Reshaping a minibinder against a Halomonas DUF1311 protein

The target is a DUF1311 domain-containing protein from Halomonas, possibly just one domain of it. Its site consists of several helices and their neighboring loops, with a mix of greasy and polar side chains. All the structures and binding effects described here are computed predictions, not measurements.

The target's sequence is MNYIVGLILTFATLPAFASDTAQDCENAMSTMEINQCAQLELGTAEADMQRYLDAVLNEHEADAALVESIQQAQESWEGYRQAHCDAVYTQWRDGTIRGVMSLSCKKQLTQARTHTLWESFLVTMEGESLLPEPEH

The starting binder, a 75-residue helical minibinder, is DELSSEEEEEIVLRLFLYFYYGDEDFLFISEEDYTEEQKEKRKKVEEKMKKNPSQSENFYENTLKNSKLFKMLAQ

Each step makes one or more swaps in the best design so far and is compared with that design. Swaps always name binder residues.

We begin in the binder's first helix with F16L. The phenylalanine rests against the target's W92 and I97. Predicted affinity falls steeply. The variant has no reliable modelled placement, so its contacts are unknown, but leucine probably lacks the reach and flat face that let a ring cover this greasy surface.

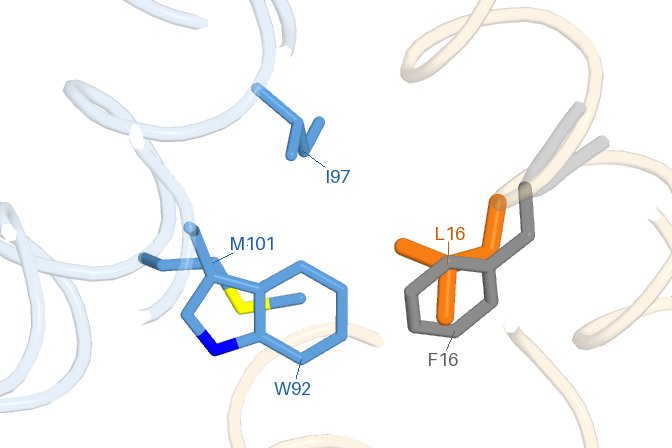
F16L near the target's W92, I97 and M101, with the old side chain gray, the new one orange and target residues blue. Here and below, any dashes link polar atoms that lie close in one sampled model; the text follows the consensus of the predictions, so the two can differ.

Next is F16Y/Y20F, which adds a hydroxyl to that ring and removes one from another. Y20 lies against the target's W92, D94, G95 and I97, and makes a backbone hydrogen bond with T96. The pair is predicted to bind more weakly. Its placement is uncertain, and the cost could come from burying a hydroxyl at 16, losing one at 20, or both.

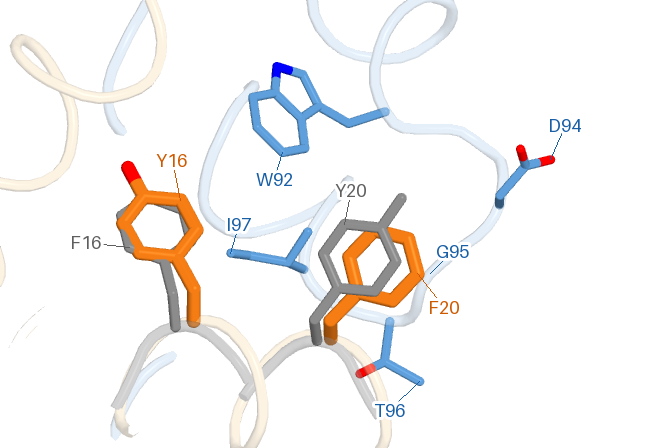
F16Y/Y20F beside the target's W92, D94, G95, T96 and I97.

In the fourth helix, F59E replaces a ring that sits on the target's I97, V100 and M101. The swap is predicted to be harmful. No clear binding arrangement emerges, and a likely reason is that glutamate gives up water on a hydrophobic patch that offers its charge nothing in return.

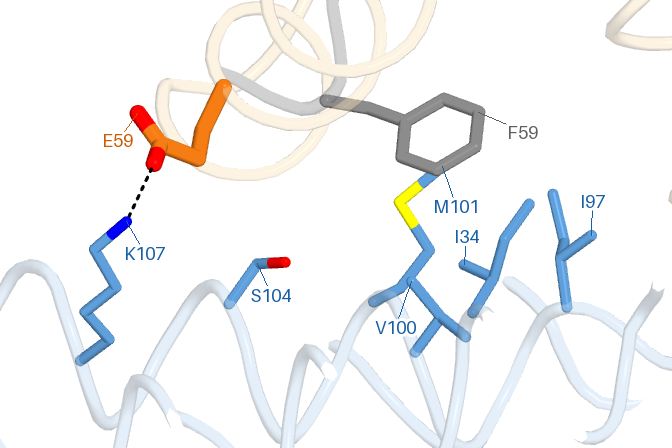
F59E facing the target's I97, V100 and M101.

Now take F19V/Q55E. F19 touches the target's M29, T31, I34 and I97, with its backbone hydrogen-bonded to T96. Q55 leans on the target's V88 and W92 and hydrogen-bonds to Q91 and W92. Predicted affinity falls, and the complex is poorly defined. Valine is short and a poor helix former, while glutamate alters the hydrogen bonding, but this step cannot separate the two.

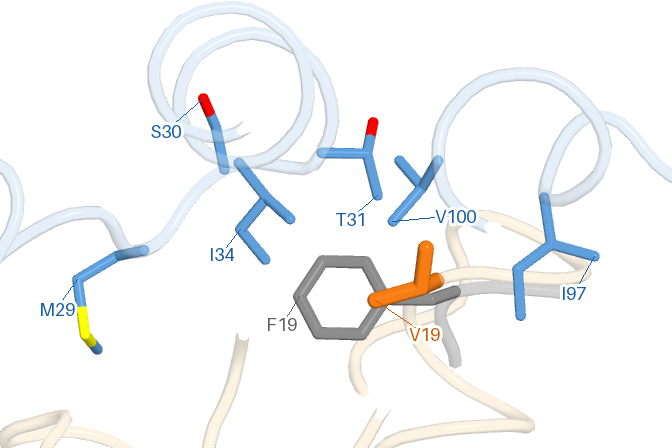
F19V near the target's M29, T31, I34 and I97.

Y20I/S67Y takes away the ring lying along the target's W92-to-I97 stretch and enlarges a loop serine that only grazes the target's E26. This design is predicted to bind more weakly, with no dependable placement. Isoleucine may cover that stretch poorly, or the new tyrosine may crowd the loop.

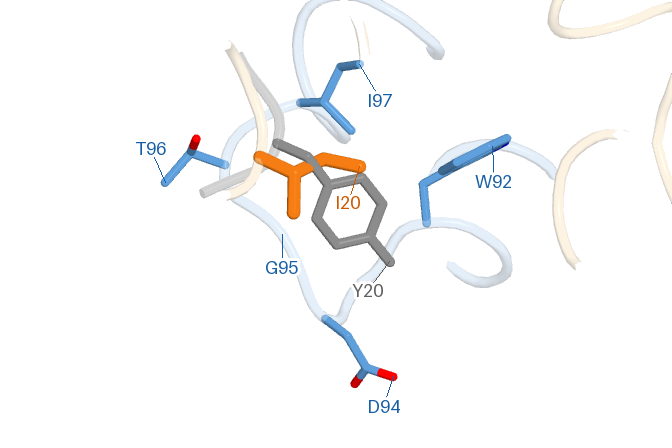
Y20I beside the target's W92, D94, G95 and I97.

In N58I/L69H, the asparagine just brushes the target's S104 and Q108, and the leucine, in the fifth helix, rests on the target's M29. Together the swaps are predicted to be harmful. The model leaves the contacts unresolved. Each plausibly mismatches its surroundings, putting a greasy group near polar residues and a polar ring against methionine.

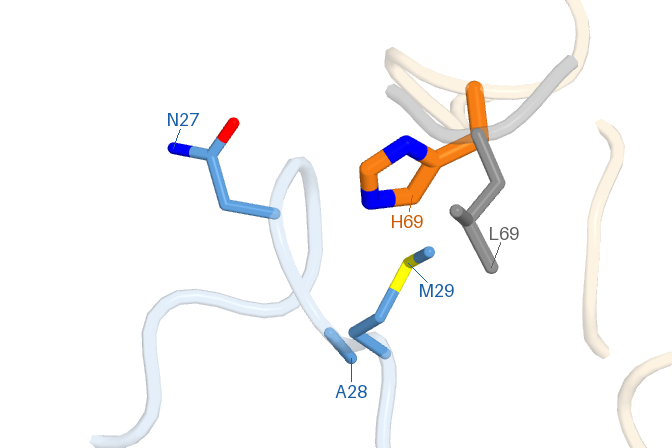
L69H near the target's N27, A28 and M29.

Q55L/N66K changes the glutamine bonded to the target's Q91 and W92, along with an asparagine at the fringe of the target's E26. Predicted affinity drops sharply, and the binder finds no convincing position. Leucine's side chain cannot make glutamine's hydrogen bonds, a plausible cause, though the lysine may contribute.

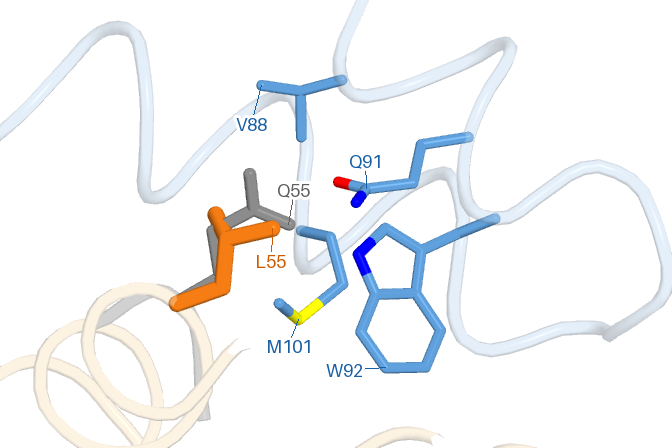
Q55L among the target's V88, Q91, W92 and M101.

Then comes Y20K/K48I. Both old residues touch the target's W92, and K48, in the third helix, also hydrogen-bonds to the backbone of the target's Q91. The variant is predicted to bind far more weakly. With no trustworthy complex to inspect, we can only infer that losing the ring, the lysine's bond, or both leaves the W92 region poorly held.

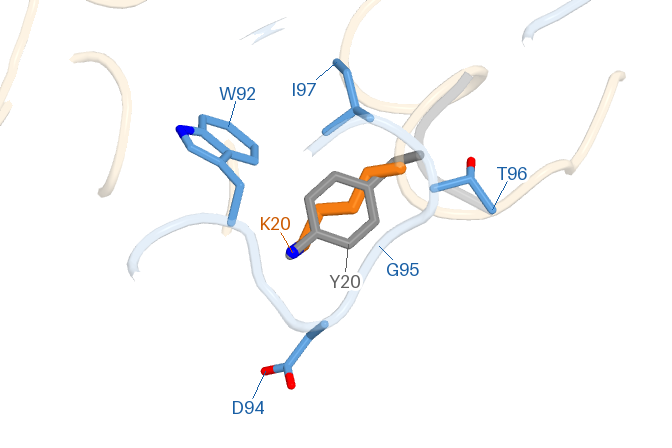
Y20K beside the target's W92, D94, G95 and I97.

Now Q55E comes alone, replacing the amide that bonds to the target's Q91 and W92. It is predicted to be harmful, and its placement is unsettled. Glutamate has nearly glutamine's shape, so the likely trouble is its charge or its inability to donate a side-chain hydrogen bond. This swap could account for the earlier F19V/Q55E result, leaving valine's effect open.

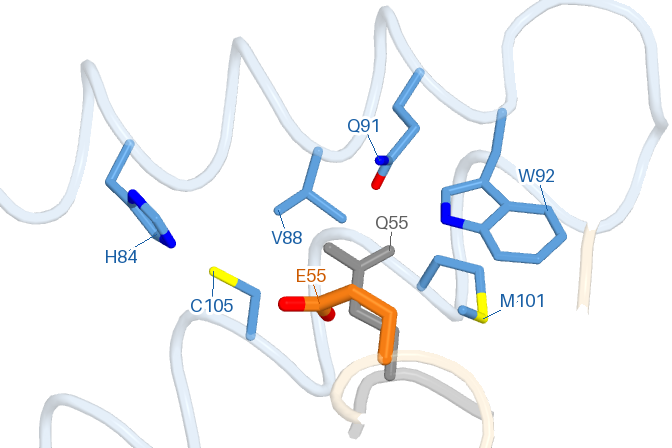
Q55E near the target's V88, Q91 and W92.

N58Y puts a large ring where asparagine scarcely reaches the target's S104 and Q108. The swap is predicted to be harmless, with no clear gain. Tyrosine settles against both residues and hydrogen-bonds to the target's Q111 and Q108 backbone, while the binder's L69 loses the target's M29. Gain and loss may cancel, and we stay with the starting design.

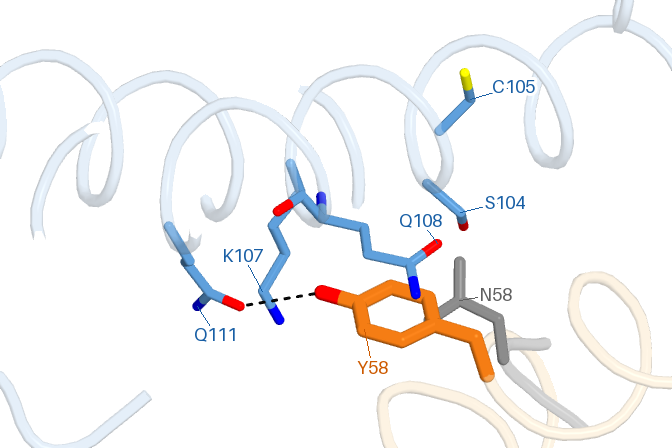
N58Y alongside the target's S104, Q108 and Q111.

K48H/F59D changes the lysine at the target's Q91 and W92 and the ring on the target's I97, V100 and M101. Predicted affinity falls a long way, and the contacts cannot be assigned. Aspartate on that greasy patch echoes the glutamate problem, although histidine's shorter reach may matter too.

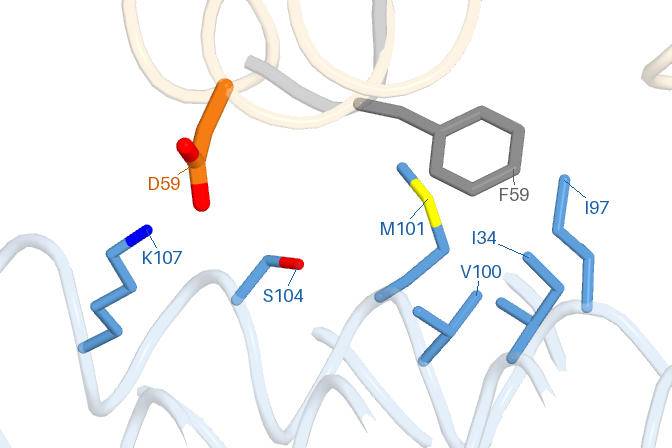
F59D, with the variant laid onto the earlier design's pose, near the target's I97, V100 and M101.

F19L/E31P trims the ring spanning the target's M29, T31, I34 and I97, and replaces a binder loop glutamate that has no lasting target contact. This design is predicted to bind more tightly, and both swaps are carried forward. Leucine keeps the target's T31, I97 and T96 contacts and adds a backbone hydrogen bond with I97. The binder's Y20 gains a backbone bond to the target's T96, and K68 reaches the target's M29, though T63 loses the target's I34. Leucine may let the first helix seat closer, or proline may steady its loop without touching the target.

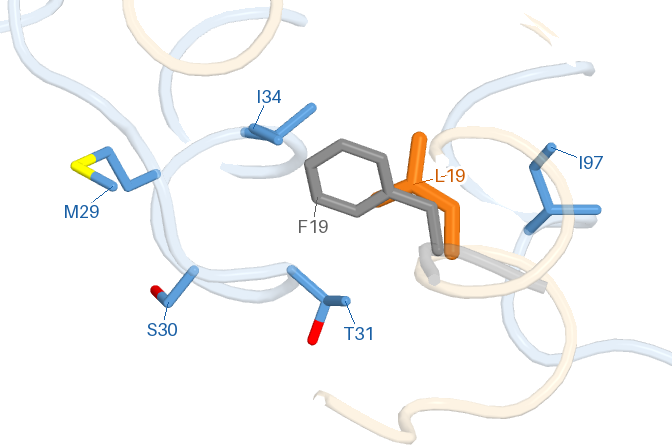
F19L near the target's M29, T31, I34 and I97.

On this new background, Q55A shortens the glutamine that touches the target's V88 and bonds to Q91 and W92. Weaker binding is predicted, without a well-defined complex. Alanine, glutamate and leucine all lack the neutral amide, which suggests that this group is what the position needs.

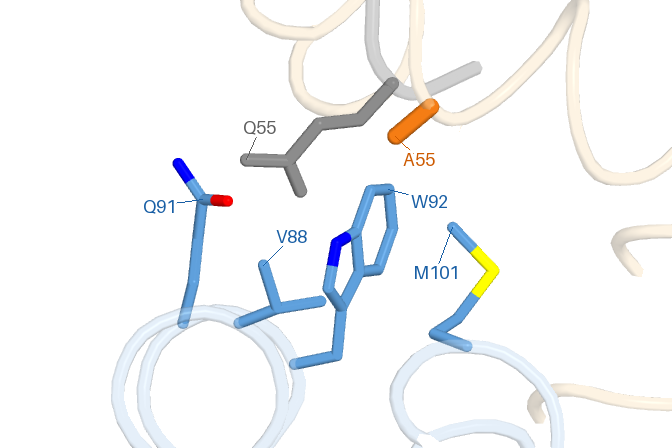
Q55A near the target's V88, Q91 and W92.

Y21F removes the hydroxyl from a ring that only skims the target's T96. Predicted affinity is essentially unchanged. Phenylalanine stays just as peripheral, so the hydroxyl seems dispensable. Elsewhere the binder's Y20 gains a hydrogen bond and K48 a salt bridge, both to the target's D94, without evident benefit. The swap is not kept.

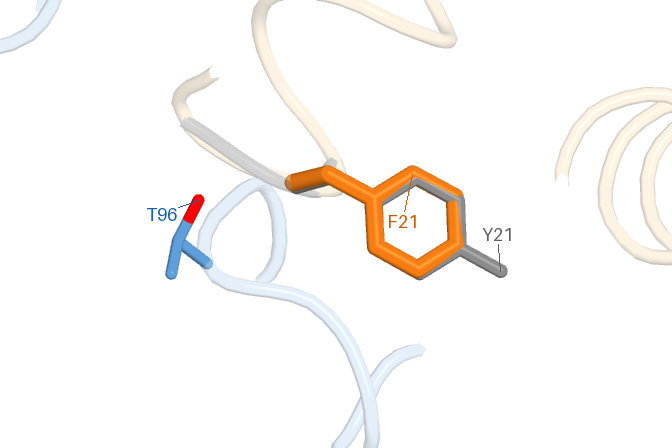
Y21F next to the target's T96.

F59A cuts the ring on the target's I97, V100 and M101 down to a methyl group. Predicted affinity rises, and this becomes the best design so far. Alanine touches only M101, but the binder's F16 now reaches that methionine too, and N58 rests on the target's S104 and bonds to its backbone. The ring may have been propping the surfaces apart. Unlike the acids, alanine makes room without bringing a charge.

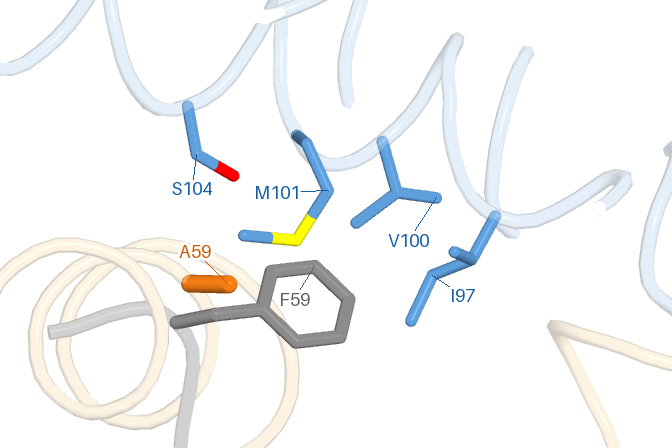
F59A facing the target's I97, V100, M101 and S104.

N52H/S67T changes two loop residues. The asparagine bonds to the target's Q91 and touches W92, while the serine has no persistent contact. The pair is predicted to bind much more tightly, and both are kept. Histidine preserves the bond and lies against both Q91 and W92, and threonine meets the target's A28 and I34. The binder's Y18 now rests on the target's S30 and T31, and L19 on I34. Y18 gives up its bond to the target's M29 backbone, and the binder's N62 and T63 stop packing on the target's K107 and V100. Modest extra bulk probably fills gaps at both edges, though neither swap can claim the credit alone.

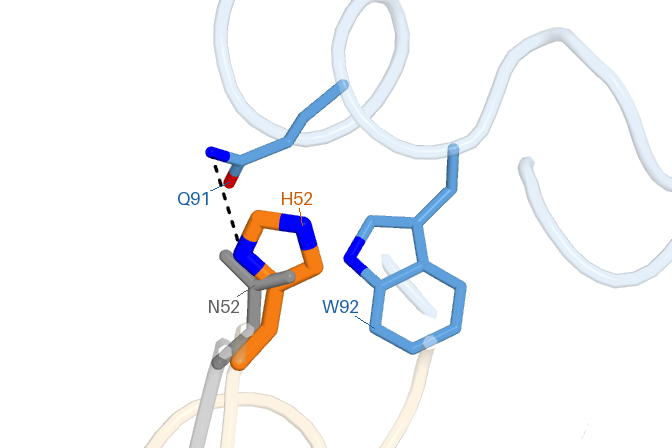
N52H against the target's Q91 and W92.

L15I/A59F changes a leucine with no stable target contact and restores the ring where alanine touches the target's M101. Predicted affinity falls heavily. Isoleucine also makes no lasting contact, while phenylalanine regains the target's I97 and V100. Other contacts appear at the target's K107 and E26, but the binder's Y18 leaves the target's S30 and T31, and Y20 loses its bond to the target's D94. This fits the idea of the ring as a wedge, although isoleucine could also disturb the first helix.

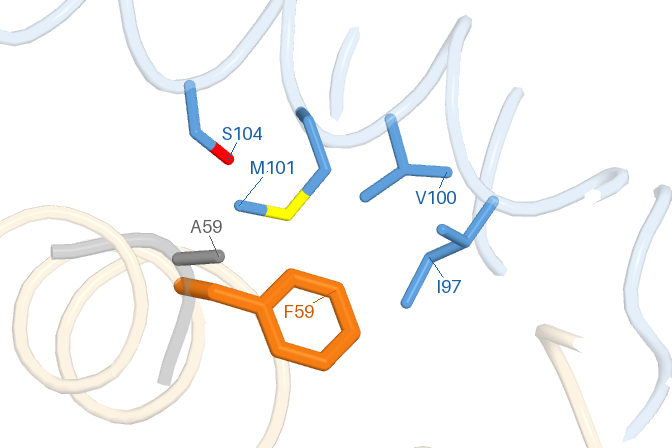
A59F facing the target's I97, V100, M101 and S104.

Y20K now comes by itself. The tyrosine covers the target's W92, D94, G95 and I97, hydrogen-bonds to D94, and bonds through its backbone to T96. The swap is predicted to be very harmful, and no credible placement results. Lysine could in principle pair with D94, but its thin, flexible chain is probably a poor substitute for the ring's broad surface.

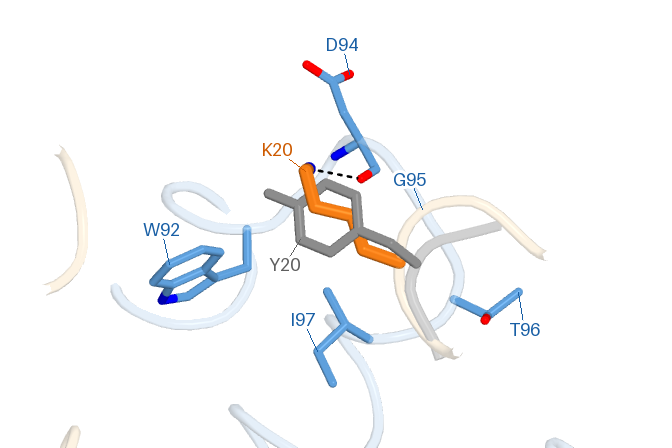
Y20K beside the target's W92, D94, G95, T96 and I97.

The best design overall carries F19L/E31P/N52H/F59A/S67T. It is predicted to bind far more tightly than the start, with a confidently modelled interface.

Its sequence is DELSSEEEEEIVLRLFLYLYYGDEDFLFISPEDYTEEQKEKRKKVEEKMKKHPSQSENAYENTLKNTKLFKMLAQ

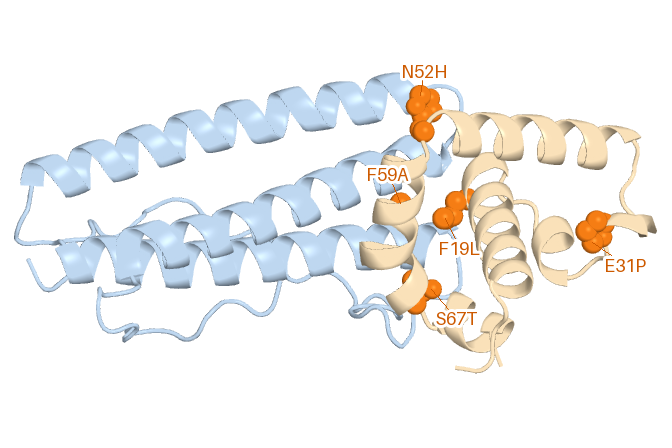
The whole final complex, with the target pale blue, the binder pale orange and side chains that differ from the start as orange spheres.

So what does this target want? The predictions favor rings against its W92 and I97: phenylalanine at binder position 16 and tyrosine at 20, whose backbone also bonds to the target's T96. Around the target's Q91 and W92, they favor side chains that both pack and hydrogen-bond, above all glutamine at 55, with histidine at 52 and lysine at 48. Leucine at 19, threonine at 67 and leucine at 69 cover the target's A28-to-I34 region, and proline accompanies them at binder position 31, off the interface. Support for the choices at 19, 31, 48, 52, 67 and 69 comes only from paired swaps.

At 59, facing the target's M101, the predictions favor something small and nonpolar. They argue against an acid or a bulky ring there, leucine at 16, lysine at 20, and giving up the amide at 55. Extra contacts alone, as with tyrosine at 58, need not raise predicted affinity. The favored side chain is the one that suits its own patch and lets the rest of the binder settle against the target.